# Changing a nanobody against a Cytophagia methyltransferase

The target is a methyltransferase from Cytophagia.

Target sequence: MALKIISTSDGSHSIYNDEIHETYHSVHGSINESNHVYINSGLKYFLDQEKKKKVAVLEIGFGTGLNFLLLNNYINKTEQKVYYYTIEPYPLPEEILKKLNHVSILGNKTKDIFKTIHKSEEKNIRIGENIIFKKSRVCLEEISLEKNSFDIIFFDAFAPSKQPDIWSLQNLSKVYGSMKKNGVLVTYCSSSKFKKSLTDIGYDIEVLSGPIGKKEMVRATKR

Starting nanobody, numbered sequentially along the chain: QVQLQESGGGLVQAGGSLRLSCAASGNIDDFNVVGWYRQAPGKERELVASIWFGGWTDYADSVKGRFTISRDNAKNTVYLQMNSLKPEDTAVYYCAAQEDGTPNIDFTDLSAVTYWGQGTQVTVSS

Folding the sequences together gives this model.
């Protein structure tokens, strides 16, 4: 049995993959990390800088769906429209999903959304009034991405030491080409190799304070 | 209202290529999705390829690897590059778009299409 439910420091669950010895979320708080890195430093930052009515988000690494659930809670309080596209070649089994406490922490309104986003594959679906969502199992190496199209990238794959191929220069360059001018990429990863790769590609990078339990995170902008 | 104008159809031998264009009278960023349907003689109209806001692309299984949909926002135009054409690709090809306020977003459903082009004939000979 390769997957185990674990508790994190903020009481939210994460998942440990015993085959690669990695967690889907920080042990220091699943919700705190997602809010800090992806919602606050990514989504909210972008919306404060750019006055766009419609925003396209590409996520690499859907995992438990927590980034989407938090984005949905924020966007539902706004008039903002979001197109949320996420890539997950290895979806979690339903047995593991049933054990996660994300719904109980985020509220009963989240229950049907949580089920829907994990069951839907390869189809564009409406979530509430403001979001169109699509999850694909096609891996980043093989997926075709239209140039100059995405505003925000949530790069939330397993660490480069555990999944080096997804963090390749080729994949990072593909993501860069798909981004609109002034688009932002956010990630928990702050390794020197990763920062160098982003700079070599052409990103303008910022090293920001990390979430609880981590020193740094990265925000990269396509100018 | 929004008008969609196709061009680039014609007669081509099997194995050949064609590029279809769909020029929109409005801003293509105002659509949820733009795509191409086709209808062969005696068959129902079917979705071939689509490109969604934010650049996500979808393809029918029968054309994957051979057809590529793309867009040029500056020209308000969506393209379908058709390579390695087969006689079974012979059909009238229609540009289709969905306005972003449309309740039914399932673009494989004909009722979810807001605007249609007039169609362009593609004929692939043996």
């Amino acid at each position: 049995m390769a997957l185990k439910i674990i508790s994190t420091s903020d009481g939210s669950h994460s998942i440990y993959n015993d085959e690669i010895h990695e967690t889907y979320h920080s042990v220091h708080g699943s919700i705190n990390e997602s809010n800090h890195v992806y919602i606050n430093s990514g989504l909210k930052y972008f919306l404060d800088q750019e006055k766009k009515k419609k925003v396209a988000v590409l996520e690499i690494g859907f995992g438990t769906g927590l980034n989407f659930l938090l984005l949905n809670n924020y966007i539902n309080k706004t008039e903002q429209k979001v197109y949320y596209y996420t890539i997950e070649p290895y979806p979690l089994p339903e047995e593991i999903l049933k054990k996660l406490n994300h719904v109980s922490i985020l509220g009963n309104k989240t229950k049907d959304i949580f089920k829907t986003i994990h069951k839907s594959e390869e189809k564009n679906i409406r979530i509430g009034e403001n979001i169109i969502f699509k999850k694909s199992r096609v891996c980043l190496e093989e997926i075709s991405l239209e140039k100059n199209s995405f505003d925000i990238i949530f790069f939330d794959a397993f660490a480069p030491s555990k999944q080096p191929d997804i963090w390749s220069l080729q994949n990072l360059s593909k993501v860069y080409g798909s981004m609109k001018k002034n688009g932002v990429l956010v990630t928990y990863c702050s390794s020197s190799k990763f920062k160098k790769s982003l700079t070599d590609i052409g990103y303008d990078i910022e090293v920001l304070s990390g979430p609880i339990g981590k020193k740094e995170m990265v925000r990269a902008t396509k100018r | 209202q929004v008008q969609l104008q196709e061009s680039g159809g014609g007669l081509v031998q099997a194995g050949g290529s064609l590029r279809l264009s769909c020029a929109a009278s409005g801003n293509i960023d105002d659509f949820n999705v733009v795509g191409w349907y086709r209808q062969a003689p005696g068959k129902e109209r079917e979705l071939v390829a689509s490109i969604w806001f934010g650049g996500w692309t979808d393809y029918a299984d029968s054309v994957k690897g051979r057809f590529t949909i793309s867009r040029d926002n500056a020209k308000n135009t969506v393209y379908l590059q058709m390579n390695s054409l087969k006689p079974e690709d012979t059909a009238v090809y229609y540009c289709a778009a969905q306005e972003d306020g449309t309740p039914n977003i399932d673009f494989t459903d004909l009722s979810a299409v807001t605007y249609w082009g007039q169609g362009t004939q593609v004929t692939v000979s043996s």

All structures and binding outcomes here are predictions from a modeled interface, computed rather than measured.

1. The first variant is E99V+P103F, in the nanobody's CDR3 loop. E99 has no lasting contact with the target, and P103 only grazes target R126. Predicted affinity falls, so the starting design stays. Neither new side chain finds a firmer contact, and binder F53 loses a backbone hydrogen bond to target Y85. The changes may simply add greasy surface with nothing to bury it against.

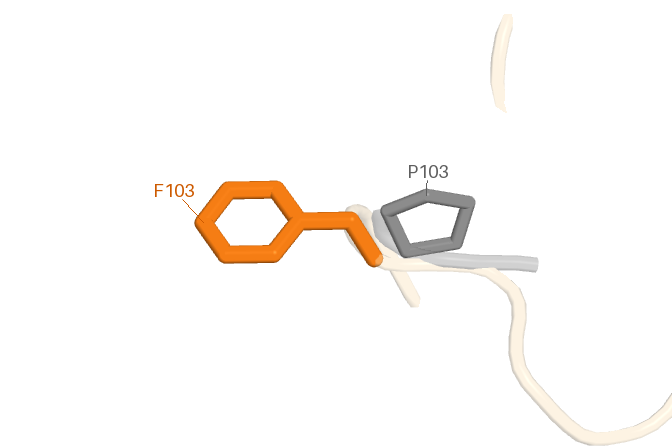
P103F, with the old side chain gray and the new one orange; target residues, blue in close-ups, are too distant to appear here. Throughout, dashed lines are the polar contacts of just the one model drawn; a bond that most other predictions lack is treated as absent in the text.

2. Next is W52Y+T102S. In CDR2, W52 rests against target N124 and I132, while T102 in CDR3 makes a backbone hydrogen bond to target R126. The pair is predicted to strengthen binding and is carried forward. S102 keeps the backbone bond, Y52 hydrogen bonds to N124, and binder W56 gains contacts with target Y83, Y84 and N124. A better seat for W56 may explain the gain, though neither change can claim it alone.

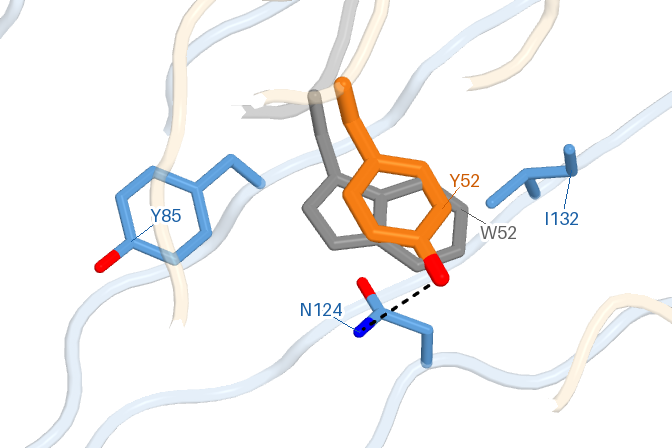
W52Y beside target Y85, N124 and I132.

3. D29S+P103E removes a negative charge from CDR1 and adds one to CDR3. D29 has a backbone hydrogen bond to target K54, and P103 sits at the edge of target R126. Predicted affinity rises, making this the best design so far. S29 preserves the backbone bond, and E103 still only brushes R126. Glutamate might feel a loose attraction to that arginine, but no salt bridge appears, and the contacts do not explain the improvement.

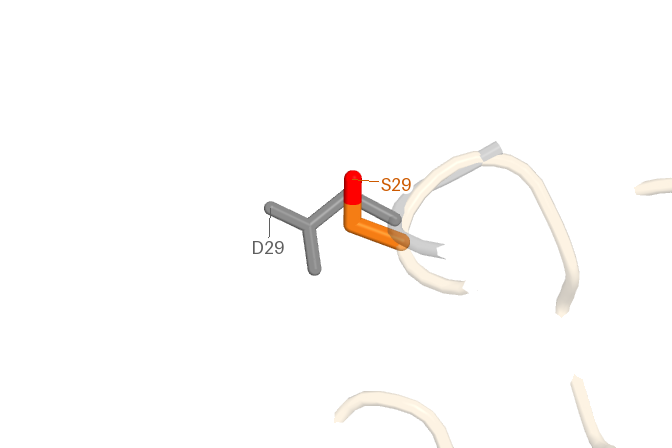
D29S, with no target residue near enough to draw.

4. S29Y+I105K alters the serine bonded to target K54 and a CDR3 isoleucine nestled against target I125, R126 and I132. Predicted affinity falls sharply, and both changes are dropped. The variant has no reliable bound structure. Lysine plausibly suits neither the hydrophobic isoleucines nor the positive arginine, although the bulky tyrosine could also contribute.

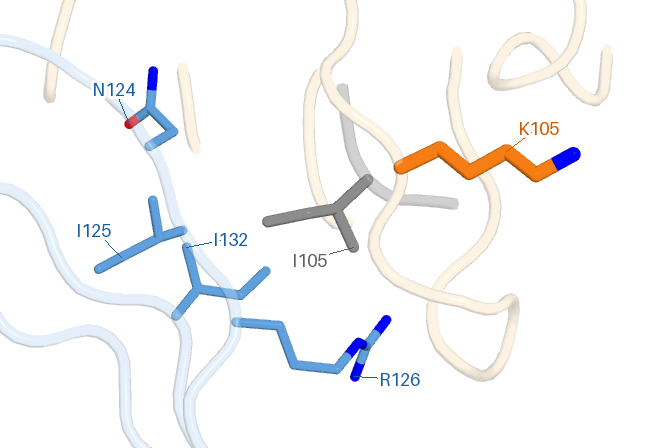
I105K laid onto the earlier design's pose, with target N124, I125, R126 and I132.

5. D100F replaces a CDR3 aspartate that forms a salt bridge with target K54 and a backbone hydrogen bond with target K81. This change is predicted to weaken binding greatly, so D100 stays. The phenylalanine lies against target K81, Y83, N130 and I132 and gains a backbone bond to target R126, but both original bonds are gone. The charge pair appears to be worth more than the added packing.

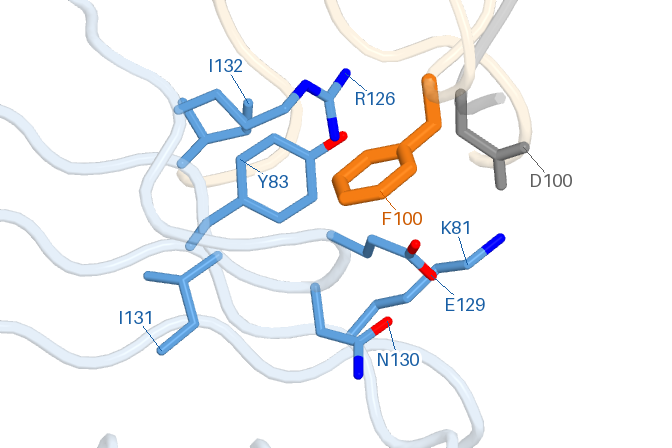
D100F among target K81, Y83, R126, N130 and I132.

6. G55N gives a side chain to a CDR2 glycine that skims target E146 and S149. The result is a steep fall in predicted affinity, and glycine is retained. No dependable binding arrangement emerges. There may be too little room for asparagine, or the loop may need backbone angles that glycine adopts most easily.

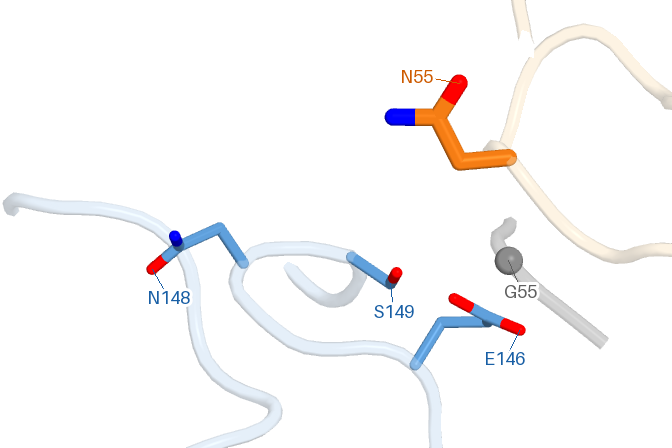
G55N near target E146, N148 and S149.

7. G54I changes the neighboring glycine, which lies just within reach of target A56, Y83, S149 and F150. Predicted affinity falls, and the change is set aside. I54 does press against S149 and F150, but the nanobody shifts: its S29 loses the bond to target K54, and its I51 leaves target E146. The added bulk seems to make room for itself at the expense of other contacts.

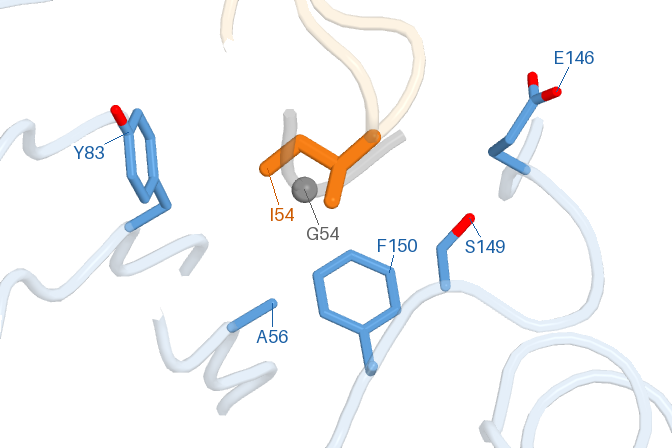
G54I with target A56, Y83, E146, S149 and F150.

8. G54V+S102R puts valine at that same lightly touching glycine and replaces the serine that has a backbone bond to target R126. Binding is predicted to weaken severely, so neither change survives. The modeled complex is too uncertain to show contacts. Valine may crowd CDR2 and the new arginine may repel R126, but this variant cannot separate the two effects.

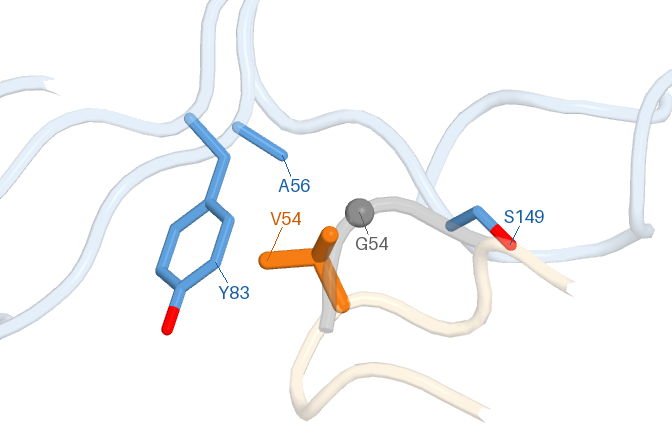
G54V alongside target A56, Y83 and S149.

9. F53Y+D58K changes two CDR2 residues. F53 leans on target K54 and Y83, while D58 hydrogen bonds to target N124 and forms a salt bridge with target K134. Predicted affinity falls far below that of the best design so far, which stands. Y53 keeps the ring's contacts and adds a hydrogen bond to target K180, whereas K58 loses both partners. The charge reversal near K134 is the likelier cause, though it is not tested alone.

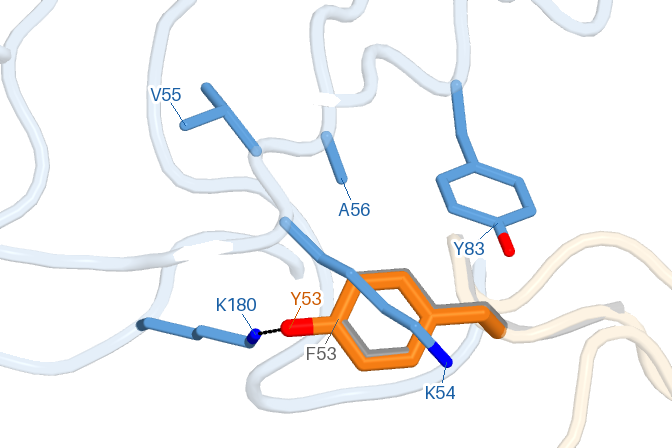
F53Y with target K54, V55, A56, Y83 and K180.

10. Y52W returns to the starting tryptophan, replacing a tyrosine that now touches target N124 and I132 and hydrogen bonds to N124. Predicted affinity rises, and the change is kept. W52 touches both residues without that hydrogen bond, and binder F53 regains contact with target A56. The larger ring may fill this spot better. In hindsight, the gain in variant 2 may owe more to T102S, though the surrounding sequence has since changed.

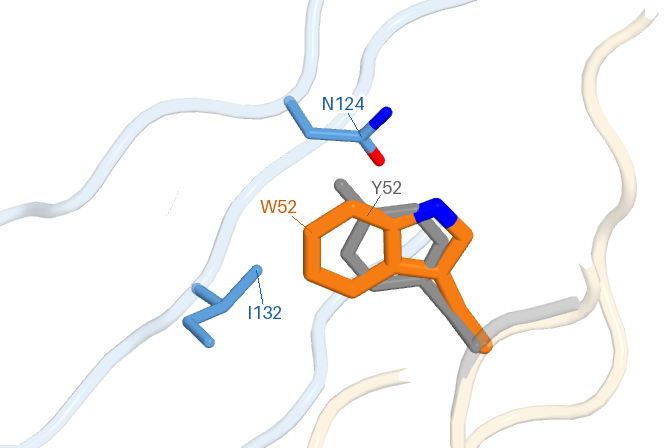
Y52W next to target N124 and I132.

11. S29I+N32D lies in CDR1. S29 has its backbone bond to target K54, and N32 hydrogen bonds to target Y83 while resting against it and target I132. Together the changes are predicted to weaken binding and are discarded. I29 keeps the backbone bond, and D32 keeps the bond to Y83 and adds a salt bridge to target K81. However, D32 no longer packs against Y83, and binder D100 loses its bond to K81. The new charge pair may come at the cost of a better existing arrangement.

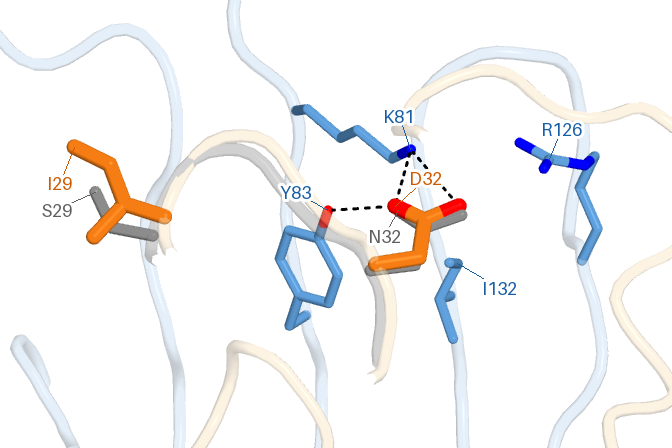
N32D and S29I with target K81, Y83, R126 and I132.

12. W52Y+G101D changes the tryptophan lying against target N124 and I132, along with a CDR3 glycine that grazes target K81. Predicted affinity holds roughly steady, and the best design so far keeps its place. Y52 again hydrogen bonds to N124, but D101 finds no stable partner, and binder T57 and R71 lose backbone bonds to the target. Since tryptophan outperforms tyrosine in variant 10, G101D might offer some compensation, but the contacts do not show how.

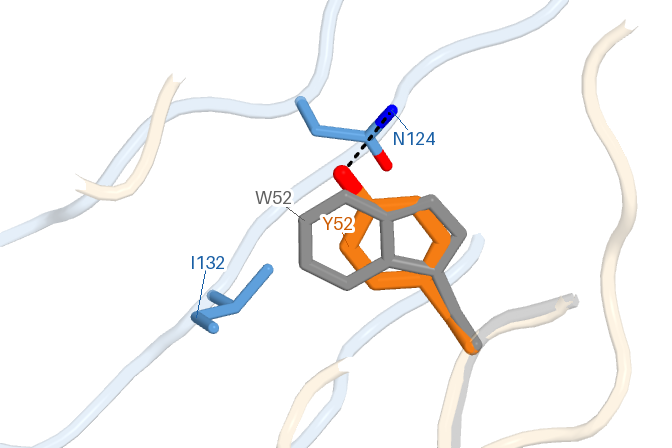
W52Y with target N124 and I132.

13. I51F+G54A enlarges two CDR2 residues. I51 sits against target E146, and G54 lightly touches target A56, Y83, S149 and F150. Predicted affinity falls a long way, and the pair is rejected. F51 stays on E146 and A54 settles against A56 and Y83, but binder N32, F53 and W56 each lose some packing. Even a methyl group at position 54 may disturb the loop, though the larger F51 could be responsible too.

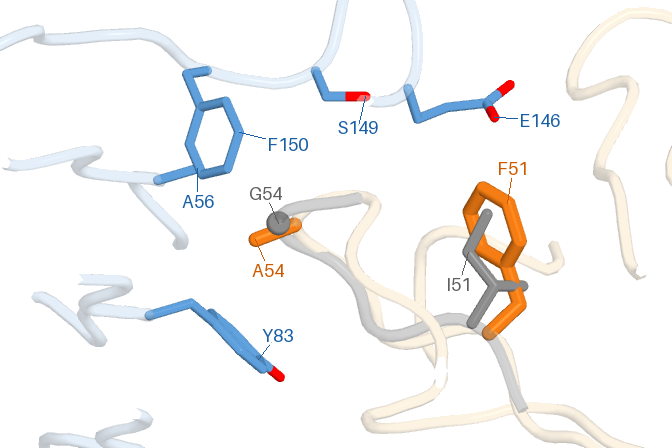
G54A and I51F among target A56, Y83, E146, S149 and F150.

14. G55L places a hydrophobic side chain at the glycine bordering target E146 and S149. It is predicted to weaken binding dramatically and is not kept. As with asparagine, the nanobody has no trustworthy position on the target. That polar and greasy replacements fare alike suggests a constraint of space or backbone shape.

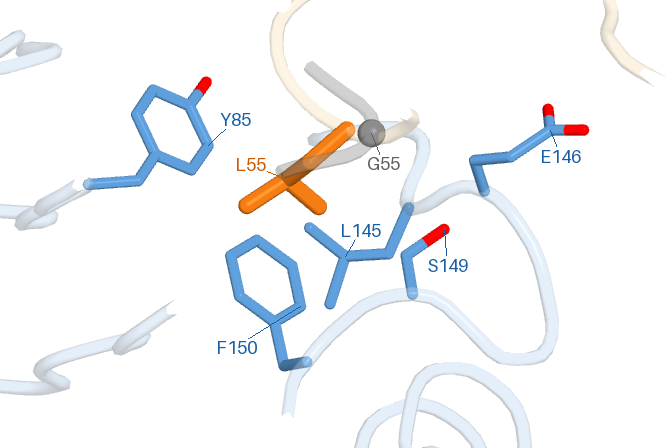
G55L laid onto the earlier design's pose, with target Y85, L145, E146, S149 and F150.

The best design overall is variant 10, which differs from the start by D29S+T102S+P103E. Its predicted affinity is far higher than the starting nanobody's, and its interface is modeled with confidence.

Final sequence: QVQLQESGGGLVQAGGSLRLSCAASGNISDFNVVGWYRQAPGKERELVASIWFGGWTDYADSVKGRFTISRDNAKNTVYLQMNSLKPEDTAVYYCAAQEDGSENIDFTDLSAVTYWGQGTQVTVSS

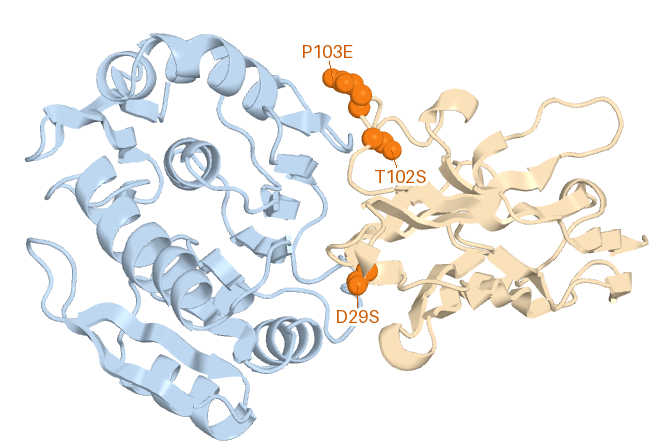
The whole final complex, with the target pale blue, the binder pale orange and the side chains that differ from the start as orange spheres.

Against this target, the predictions favor a binder with aromatic residues in CDR2. Binder W52 covers target N124 and I132, F53 meets target K54, A56 and Y83, and W56, never varied here, lies across target Y83, Y84 and Y85. They also favor acidic partners for the target's lysines, with binder D100 facing K54 and binder D58 facing K134. Binder N32 on target Y83, I105 on target I125 and I132, and I51 and R71 on target E146 round out the interface, though none is tested alone. Serines at binder positions 29 and 102 suffice to keep the backbone bonds, and glutamate is accommodated at 103, but their separate contributions are unknown.

The predictions argue for keeping glycine at binder positions 54 and 55, and against removing the salt-bridging aspartates or placing positive charges near target R126 and K134. They also caution against adding bulk or a new bond where it displaces contacts the binder already makes.